Redesigning a nanobody against a HEAT repeat helical surface

The target is a HEAT repeat domain-containing protein from Limnospira, or possibly one domain of it. HEAT repeats are pairs of helices stacked side by side, and the chemical problem here is a mixed surface. A greasy strip of isoleucine, valine, leucine and tryptophan runs along the helices, with acidic glutamates and a lysine around it and a polar loop on one side. A binder has to bury the grease without leaving the charges unanswered. The binder is a nanobody, a single antibody domain that makes contact mostly through three loops, CDR1 to CDR3. Every structure and every verdict on binding below was computed by a predictor, and none was measured. Residues are counted sequentially along each chain, not by an antibody numbering scheme.

Target sequence: MMKDKCIDELIDILETTTDERTRRRAAENLGQIGKGNKTAISALVNLLETTTDKSTRIQAAENLGQIHPELGREWLAHPFTLTKPSDSAVY

Starting nanobody: EVQLVESGGGQVETGGSLRLSCQASGSLSSLVLMAWFRQRPGKEREFVATILIKSGATTYGSSVKGRFTISRDNAKSTVYLQMNSLKPEDTAVYYCYALSGSSDSWGQGTQVTVSS

Structure prediction before any mutation:
Amino acid sequence: MMKDKCIDELIDILETTTDERTRRRAAENLGQIGKGNKTAISALVNLLETTTDKSTRIQAAENLGQIHPELGREWLAHPFTLTKPSDSAVY
Amino acid sequence: EVQLVESGGGQVETGGSLRLSCQASGSLSSLVLMAWFRQRPGKEREFVATILIKSGATTYGSSVKGRFTISRDNAKSTVYLQMNSLKPEDTAVYYCYALSGSSDSWGQGTQVTVSS
């Protein structure tokens, strides 16, 4: 119960802050307390996907490895390859 | 709640190809990613591939990179795993996985058998 409220507060920080250092700190804190929490995992995946800051992307991947090892283990070793659809190309 | 149904498994010879499909249904608006995992005989379940729903970004497990390709159709409700250059070591039950906002879901699994 208390841990879930802390997780919700950290996610709110991730989503609303304009400061990348604050965002990275929130991501690090989620990595410490969010193991197995699907809301925390989803929030870090969203951060990894949407951030344009390389340090924040690395931090998100590291913390995913801590809270969802099955998903995150390979992501630390093999960074995501962004594949934009070129002119609505078929996937 | 997201429901997942895999299909496309079967038996193929070494060097062959198969294409797995995973159709998602239910509440898809908060879908974050879809992935494939596999469980080889006597082994723990292992990561195969993932695709992020918003960006289409992908990543692969080291044992399948270069041989397998995860993709998604235009409707965003079906993901595929194209498996090329198959080896006997790829014999496993393959599971589709979906992560939504506060929950995740697993498919029932589909058997892939690669004969030598």
């Amino acid at each position: 119960m208390m841990k879930d409220k802390c997780i919700d507060e950290l996610i709110d920080i991730l989503e609303t802050t304009t400061d990348e250092r604050t965002r990275r700190r929130a991501a690090e804190n989620l990595g410490q307390i969010g193991k197995g929490n699907k809301t925390a995992i989803s929030a870090l995946v969203n951060l990894l996907e949407t951030t344009t800051d390389k340090s924040t992307r690395i931090q998100a991947a590291e913390n995913l490895g801590q809270i969802h090892p099955e998903l995150g283990r390979e992501w630390l070793a093999h960074p995501f390859t962004l594949t934009k659809p070129s002119d609505s190309a078929v996937y | 709640e997201v429901q997942l149904v895999e299909s496309g498994g079967g038996q193929v010879e070494t060097g062959g190809s198969l294409r797995l499909s995973c159709q998602a249904s239910g509440s898809l608006s908060s879908l974050v990613l879809m992935a494939w995992f596999r469980q080889r005989p006597g082994k723990e379940r292992e990561f195969v591939a993932t695709i992020l729903i918003k960006s289409g970004a992908t990543t692969y497990g080291s044992s399948v990179k270069g041989r397998f390709t995860i993709s998604r159709d235009n409707a965003k409700s079906t993901v595929y795993l194209q498996m090329n250059s198959l080896k006997p070591e790829d014999t496993a039950v393959y599971y589709c996985y979906a992560l939504s906002g506060s929950s995740d879901s697993w498919g029932q699994g589909t058997q892939v058998t690669v004969s030598s």

In the starting model, CDR1 and CDR3 covered the helices around the target's Ile41, Ser42, Val45 and Leu71, while CDR2 reached Glu49, Trp75 and the loop from His78 to Leu82. Framework residue Arg45 of the binder paired with the target's Glu70. This design was the first reference.

The first candidate carried S55T in CDR2. The short version for S55T: likely worse binding, so the reference stayed as it was. Ser55 had packed against the target's Glu49 and hydrogen-bonded to it through both backbone and side chain. With Thr55 the model no longer settled on a reliable placement. Threonine keeps the hydroxyl but adds a methyl group, so the extra bulk was possibly the difficulty.

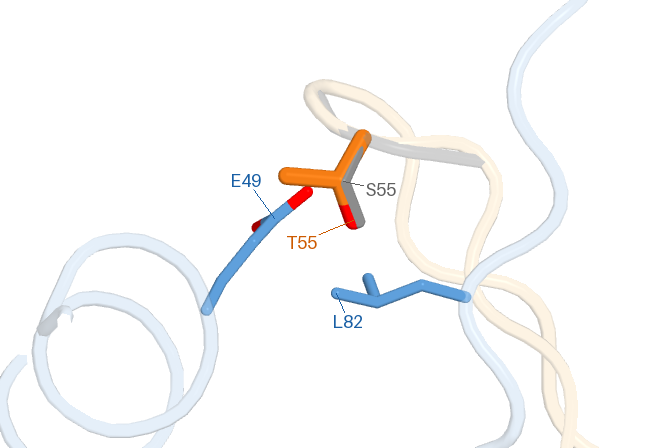
Close-up of S55T laid onto the earlier design's pose, with the old side chain in gray, the new one in orange and the target's Glu49 and Leu82 in blue. Each close-up shows one of several predicted models, with close polar atoms joined by dashes; the text goes by what most predictions agree on, which may be fewer bonds.

The next candidate carried S102F in CDR3. Benchmarked against the reference, the S102F variant ranked lower for predicted binding and was dropped. Ser102 had only brushed the target's Lys38 and Thr39, and Phe102 was not placed with confidence. A large aromatic ring probably did not suit a spot where a small polar residue had made so little contact.

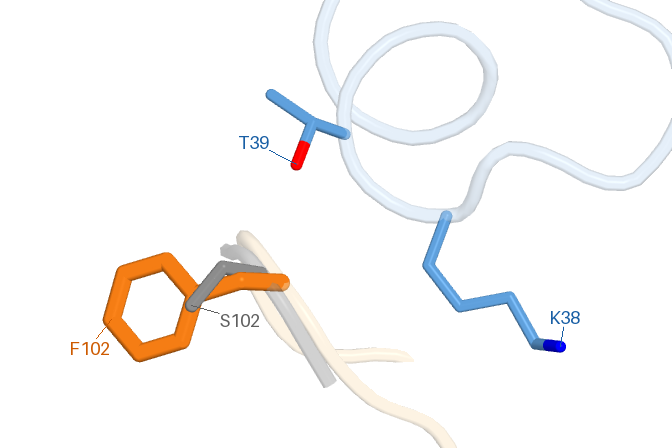
Close-up of S102F beside the target's Lys38 and Thr39.

The third candidate carried G101R, also in CDR3. Introducing G101R into the binder was predicted to raise its affinity for the target, and it became the new reference. Gly101 had offered only a backbone hydrogen bond to the target's Ser42. Arg101 kept that bond and added a salt bridge with Glu15, while Lys54 of the binder lost its backbone hydrogen bond to Glu49. The new pairing of opposite charges plausibly outweighed that loss.

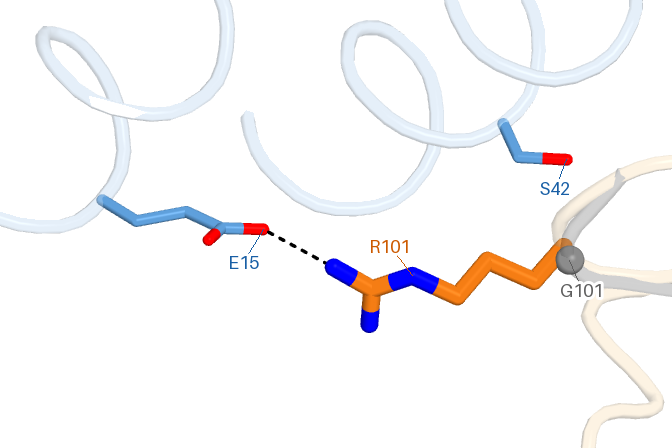
Close-up of G101R with the target's Glu15 and Ser42.

With Arg101 in place, a candidate tested V32T in CDR1. Per the model, V32T probably did not alter affinity for the target, and it was not carried forward. Val32 had packed on the target's Val45. Thr32 kept that contact and added packing and a hydrogen bond to Ser42. Leu99 also gained packing on Lys38, and Arg101 moved its backbone hydrogen bonding from Ser42 to Thr39. The contacts alone do not show why these gains left the ranking level.

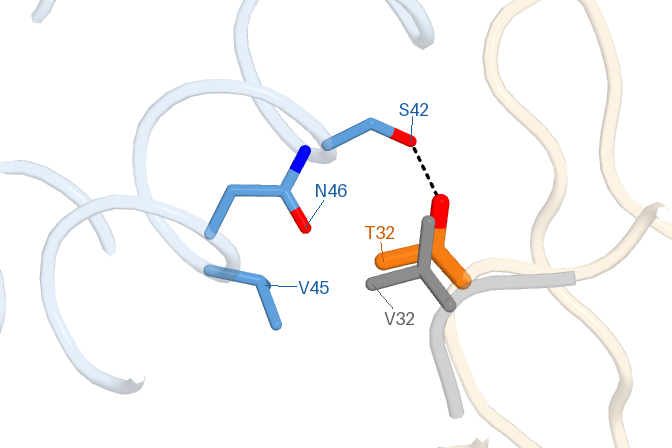
Close-up of V32T with the target's Ser42, Val45 and Asn46.

S55T was then tried again, this time beside Arg101. The annotation for S55T would read: probably a worse binder, and by a large margin. The reference was kept. Ser55 still made its backbone and side-chain hydrogen bonds to the target's Glu49, and Thr55 again had no dependable placement. The added bulk remains the likeliest explanation, though why the predicted penalty grew is unclear.

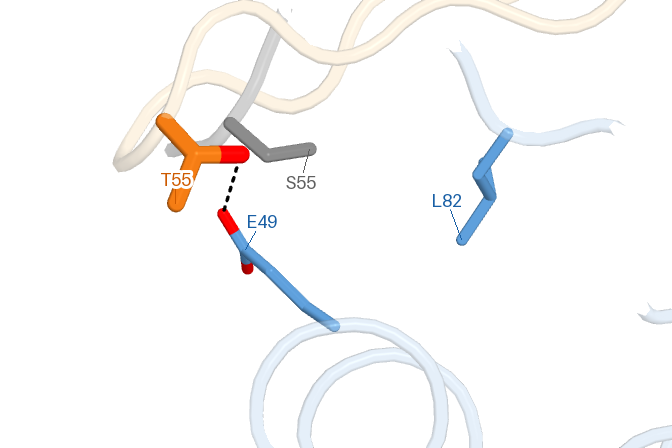
Close-up of S55T in the Arg101 background, with the target's Glu49 and Leu82.

The following candidate carried T59K in CDR2. Variant T59K behaved as an improved binder in the prediction and became the reference, now holding G101R + T59K. Thr59 had packed on the target's Trp75 and Phe80 and hydrogen-bonded to the backbone of His78. Lys59 kept the Trp75 and His78 contacts, packed on Glu74 and added a hydrogen bond to Thr81. Around it, some packing on Phe80 and Trp75 was lost, while Leu52 gained Leu82, Ala57 gained Lys84 and Thr58 gained a backbone pairing with Thr83. A longer, positively charged side chain probably suited this polar loop and its acidic neighbor.

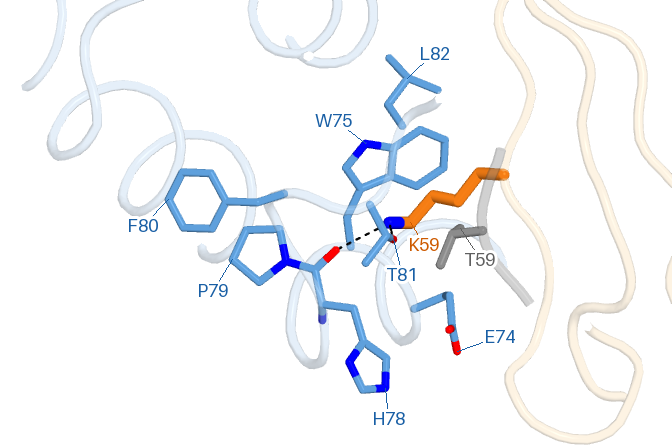
Close-up of T59K with the target's Glu74, Trp75, His78, Pro79, Phe80, Thr81 and Leu82.

Next came L99S in CDR3. The short version for L99S: likely much worse binding, and the substitution was discarded. Leu99 had packed on the target's Ile41 and Ser42, and Ser99 could not be placed with confidence. Serine is smaller and polar, so it probably could not replace the greasy contact with Ile41.

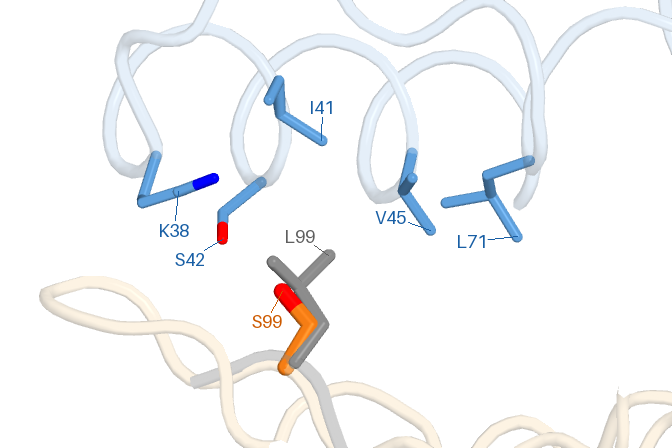
Close-up of L99S laid onto the earlier design's pose, with the target's Lys38, Ile41, Ser42, Val45 and Leu71.

A candidate with D104W, further along CDR3, followed. Benchmarked against the reference, the D104W variant ranked far lower for predicted binding, so Asp104 stayed. Asp104 had packed on the target's Lys38 and formed a salt bridge with it. Trp104 had no reliable placement, and as an uncharged residue it could not have restored that bridge, which is the likely reason for the drop.

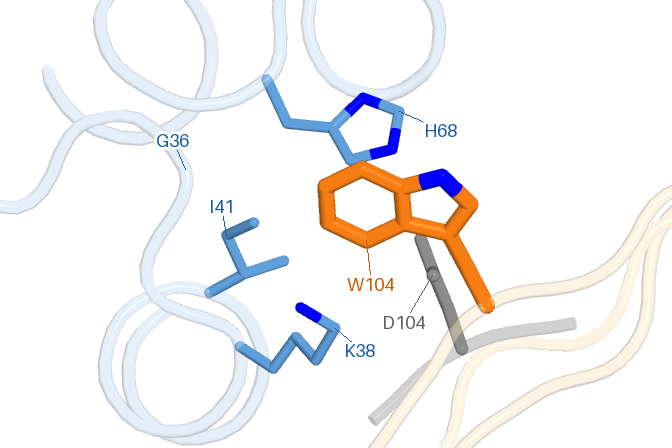
Close-up of D104W with the target's Gly36, Lys38, Ile41 and His68.

L33S in CDR1 was the next substitution. Introducing L33S into the binder was predicted to lower its affinity for the target severely, and the reference held. Leu33 had packed on the target's Val45 and Leu71, in the middle of the greasy strip, and Ser33 found no confident position there. The loss of a hydrophobic side chain between hydrophobic partners probably explains it.

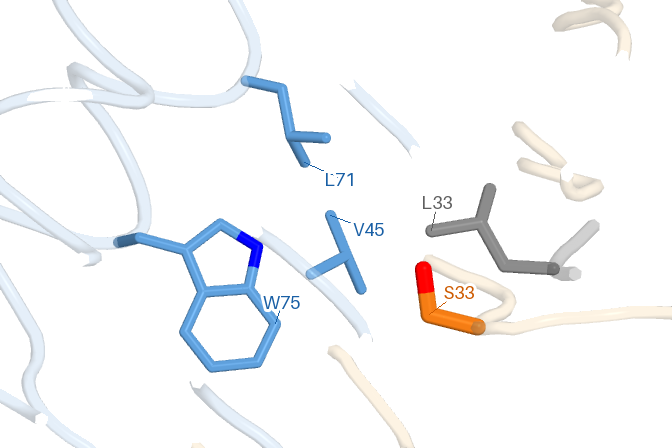
Close-up of L33S with the target's Val45, Leu71 and Trp75.

Position 55 was then tested with proline, as S55P. Per the model, S55P probably lowers affinity for the target, and by a lot, so it was not kept. Ser55 had held the target's Glu49 by hydrogen bonds and packing, whereas Pro55 was not confidently placed. Proline has no hydroxyl, so the side-chain hydrogen bond could not be made.

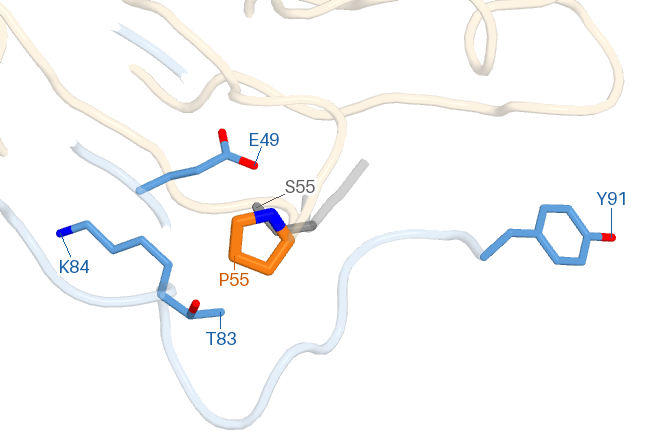
Close-up of S55P with the target's Glu49, Thr83, Lys84 and Tyr91.

The next candidate carried T50M in CDR2. Its annotation would read: probably a neutral change, and the reference was left alone. Thr50 had no steady contact with the target by this stage. Met50 packed on Trp75, and Trp106 of the binder gained packing on Glu70, but Ser55 lost its packing on Glu49. The gains and the loss may have roughly cancelled.

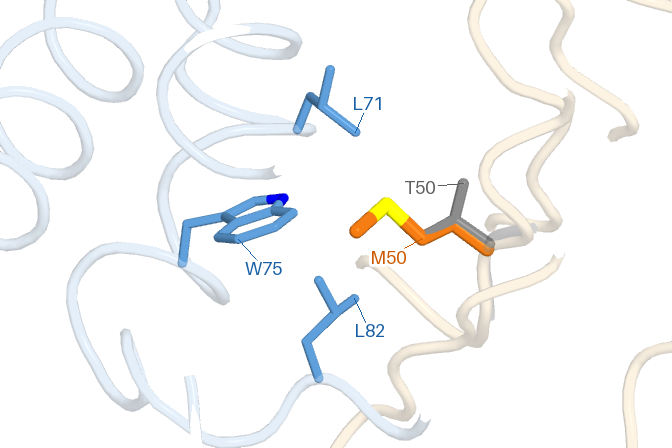
Close-up of T50M with the target's Leu71, Trp75 and Leu82.

S103P in CDR3 came next. Variant S103P behaved as a badly compromised binder in the prediction and was dropped. Ser103 had made only fleeting contact with the target's Lys38, so lost contacts do not account for so large a fall. Pro103 had no trustworthy placement. Proline is rigid, and it may have disturbed the loop itself.

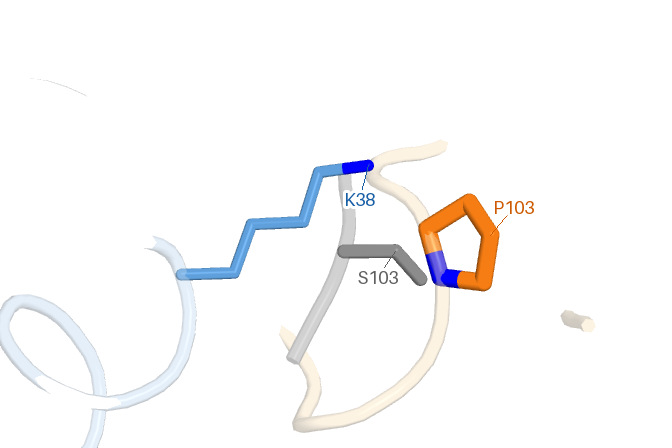
Close-up of S103P with the target's Lys38.

V32T then returned, now with both Arg101 and Lys59 present. The short version for V32T: likely better binding this time, and the reference became V32T + G101R + T59K. As before, Thr32 kept the packing on Val45 and added packing and a hydrogen bond to Ser42, Leu99 reached Lys38, and Arg101 moved its backbone hydrogen bond from Ser42 to Thr39. New here was packing of Leu52 on Val45. A polar side chain beside a serine is reasonable chemistry, but the contacts do not settle why the same substitution was neutral earlier.

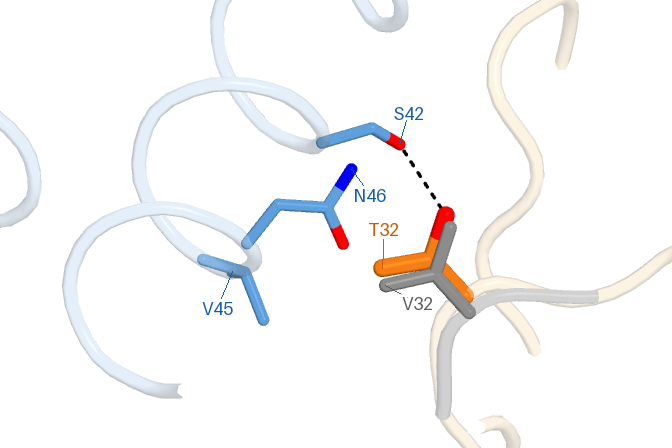
Close-up of V32T in the Arg101 and Lys59 background, with the target's Ser42, Val45 and Asn46.

Position 33 was revisited with L33I. Benchmarked against the reference, the L33I variant ranked lower for predicted binding, and leucine was retained. Leu33 had packed on both Val45 and Leu71 of the target, while Ile33 kept only Leu71. Isoleucine is just as greasy, so the difference probably lies in its shape.

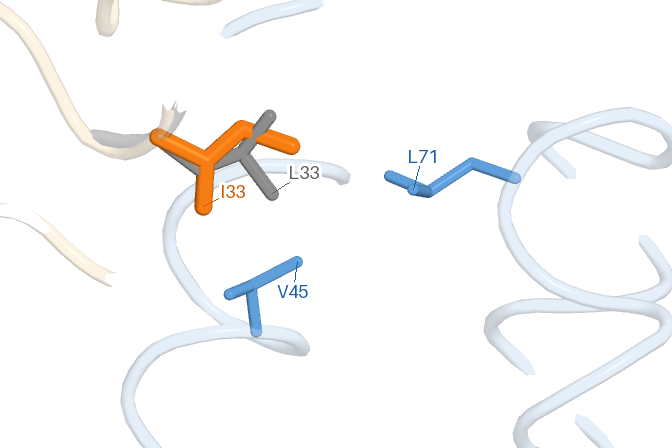
Close-up of L33I with the target's Val45 and Leu71.

Next, S100A was tried in CDR3. Introducing S100A into the binder was predicted to keep its affinity for the target about level, and the reference was unchanged. Ser100 had met the target's Ser42 through a backbone hydrogen bond, and Ala100 made the same one, which suggests the serine hydroxyl mattered little. Nearby, Arg101 swapped its backbone bond to Thr39 for one to Ser42, and Leu52 and Leu99 lost their packing on Val45 and Lys38.

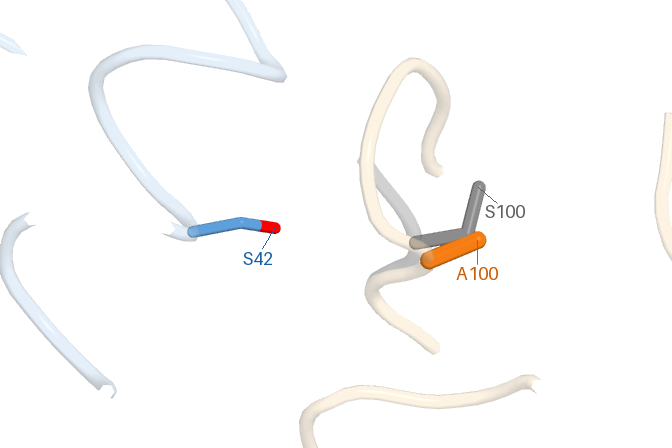
Close-up of S100A with the target's Ser42.

K59R in CDR2 followed. Per the model, K59R probably lowers affinity for the target substantially, and Lys59 was kept. Arg59 still packed on Glu74 and Trp75, formed a salt bridge with Glu74 and hydrogen-bonded to the backbone of His78 and Thr81. Against that, Leu52 and Ala57 lost their packing on Leu82. That loss may have contributed, but the contacts do not fully explain so large a drop.

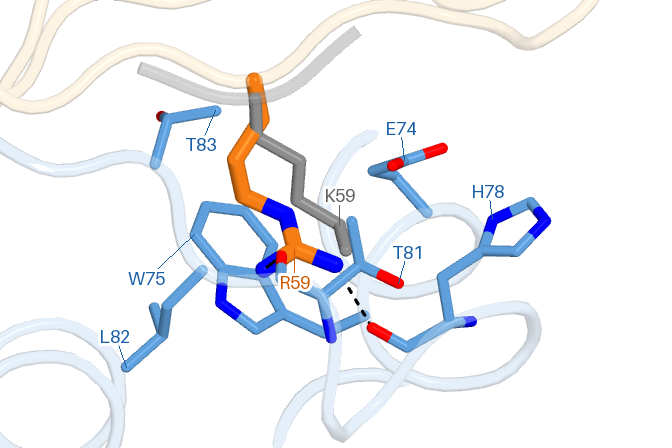
Close-up of K59R with the target's Glu74, Trp75, His78, Thr81, Leu82 and Thr83.

The overall best was therefore the reference carrying V32T + G101R + T59K, predicted to bind far better than the starting nanobody and modelled with a confident interface.

Final nanobody: EVQLVESGGGQVETGGSLRLSCQASGSLSSLTLMAWFRQRPGKEREFVATILIKSGATKYGSSVKGRFTISRDNAKSTVYLQMNSLKPEDTAVYYCYALSRSSDSWGQGTQVTVSS

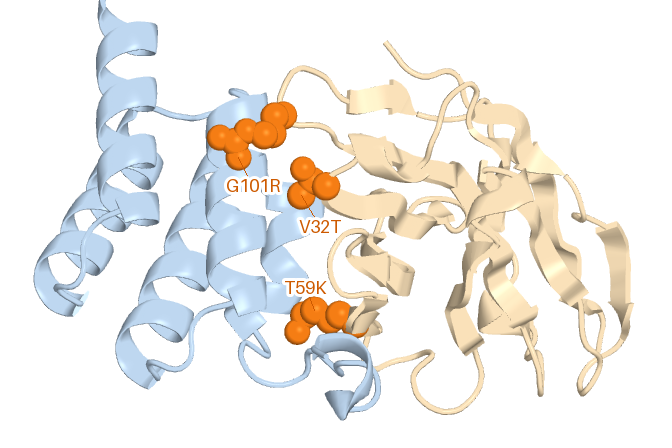
The whole final complex, with the target in pale blue, the binder in pale orange and the side chains that differ from the start as orange spheres.

What this target wants, as far as the predictions go, is grease in the middle and well-matched polar or charged groups around it. Leucine is favored at 33, against Val45 and Leu71, and both serine and the closely related isoleucine ranked lower. Leucine is also favored over serine at 99, beside Ile41. Around that core, the predictions favor Asp104 facing Lys38, Arg101 facing Glu15, and Lys59 beside Glu74 and the His78 to Thr81 loop. Charge alone is not enough, since arginine at 59 ranked far below lysine despite its salt bridge. Serine is favored at 55, where it holds Glu49, and both threonine and proline should be avoided. Phenylalanine at 102 and proline at 103 are also best avoided, even though the serines there hardly met the target. Positions 50 and 100 looked tolerant of the one change tried at each. Threonine at 32 is a more cautious recommendation, because it was neutral in one background and helpful in another. That is also a reason to retest a neutral substitution once its surroundings have changed.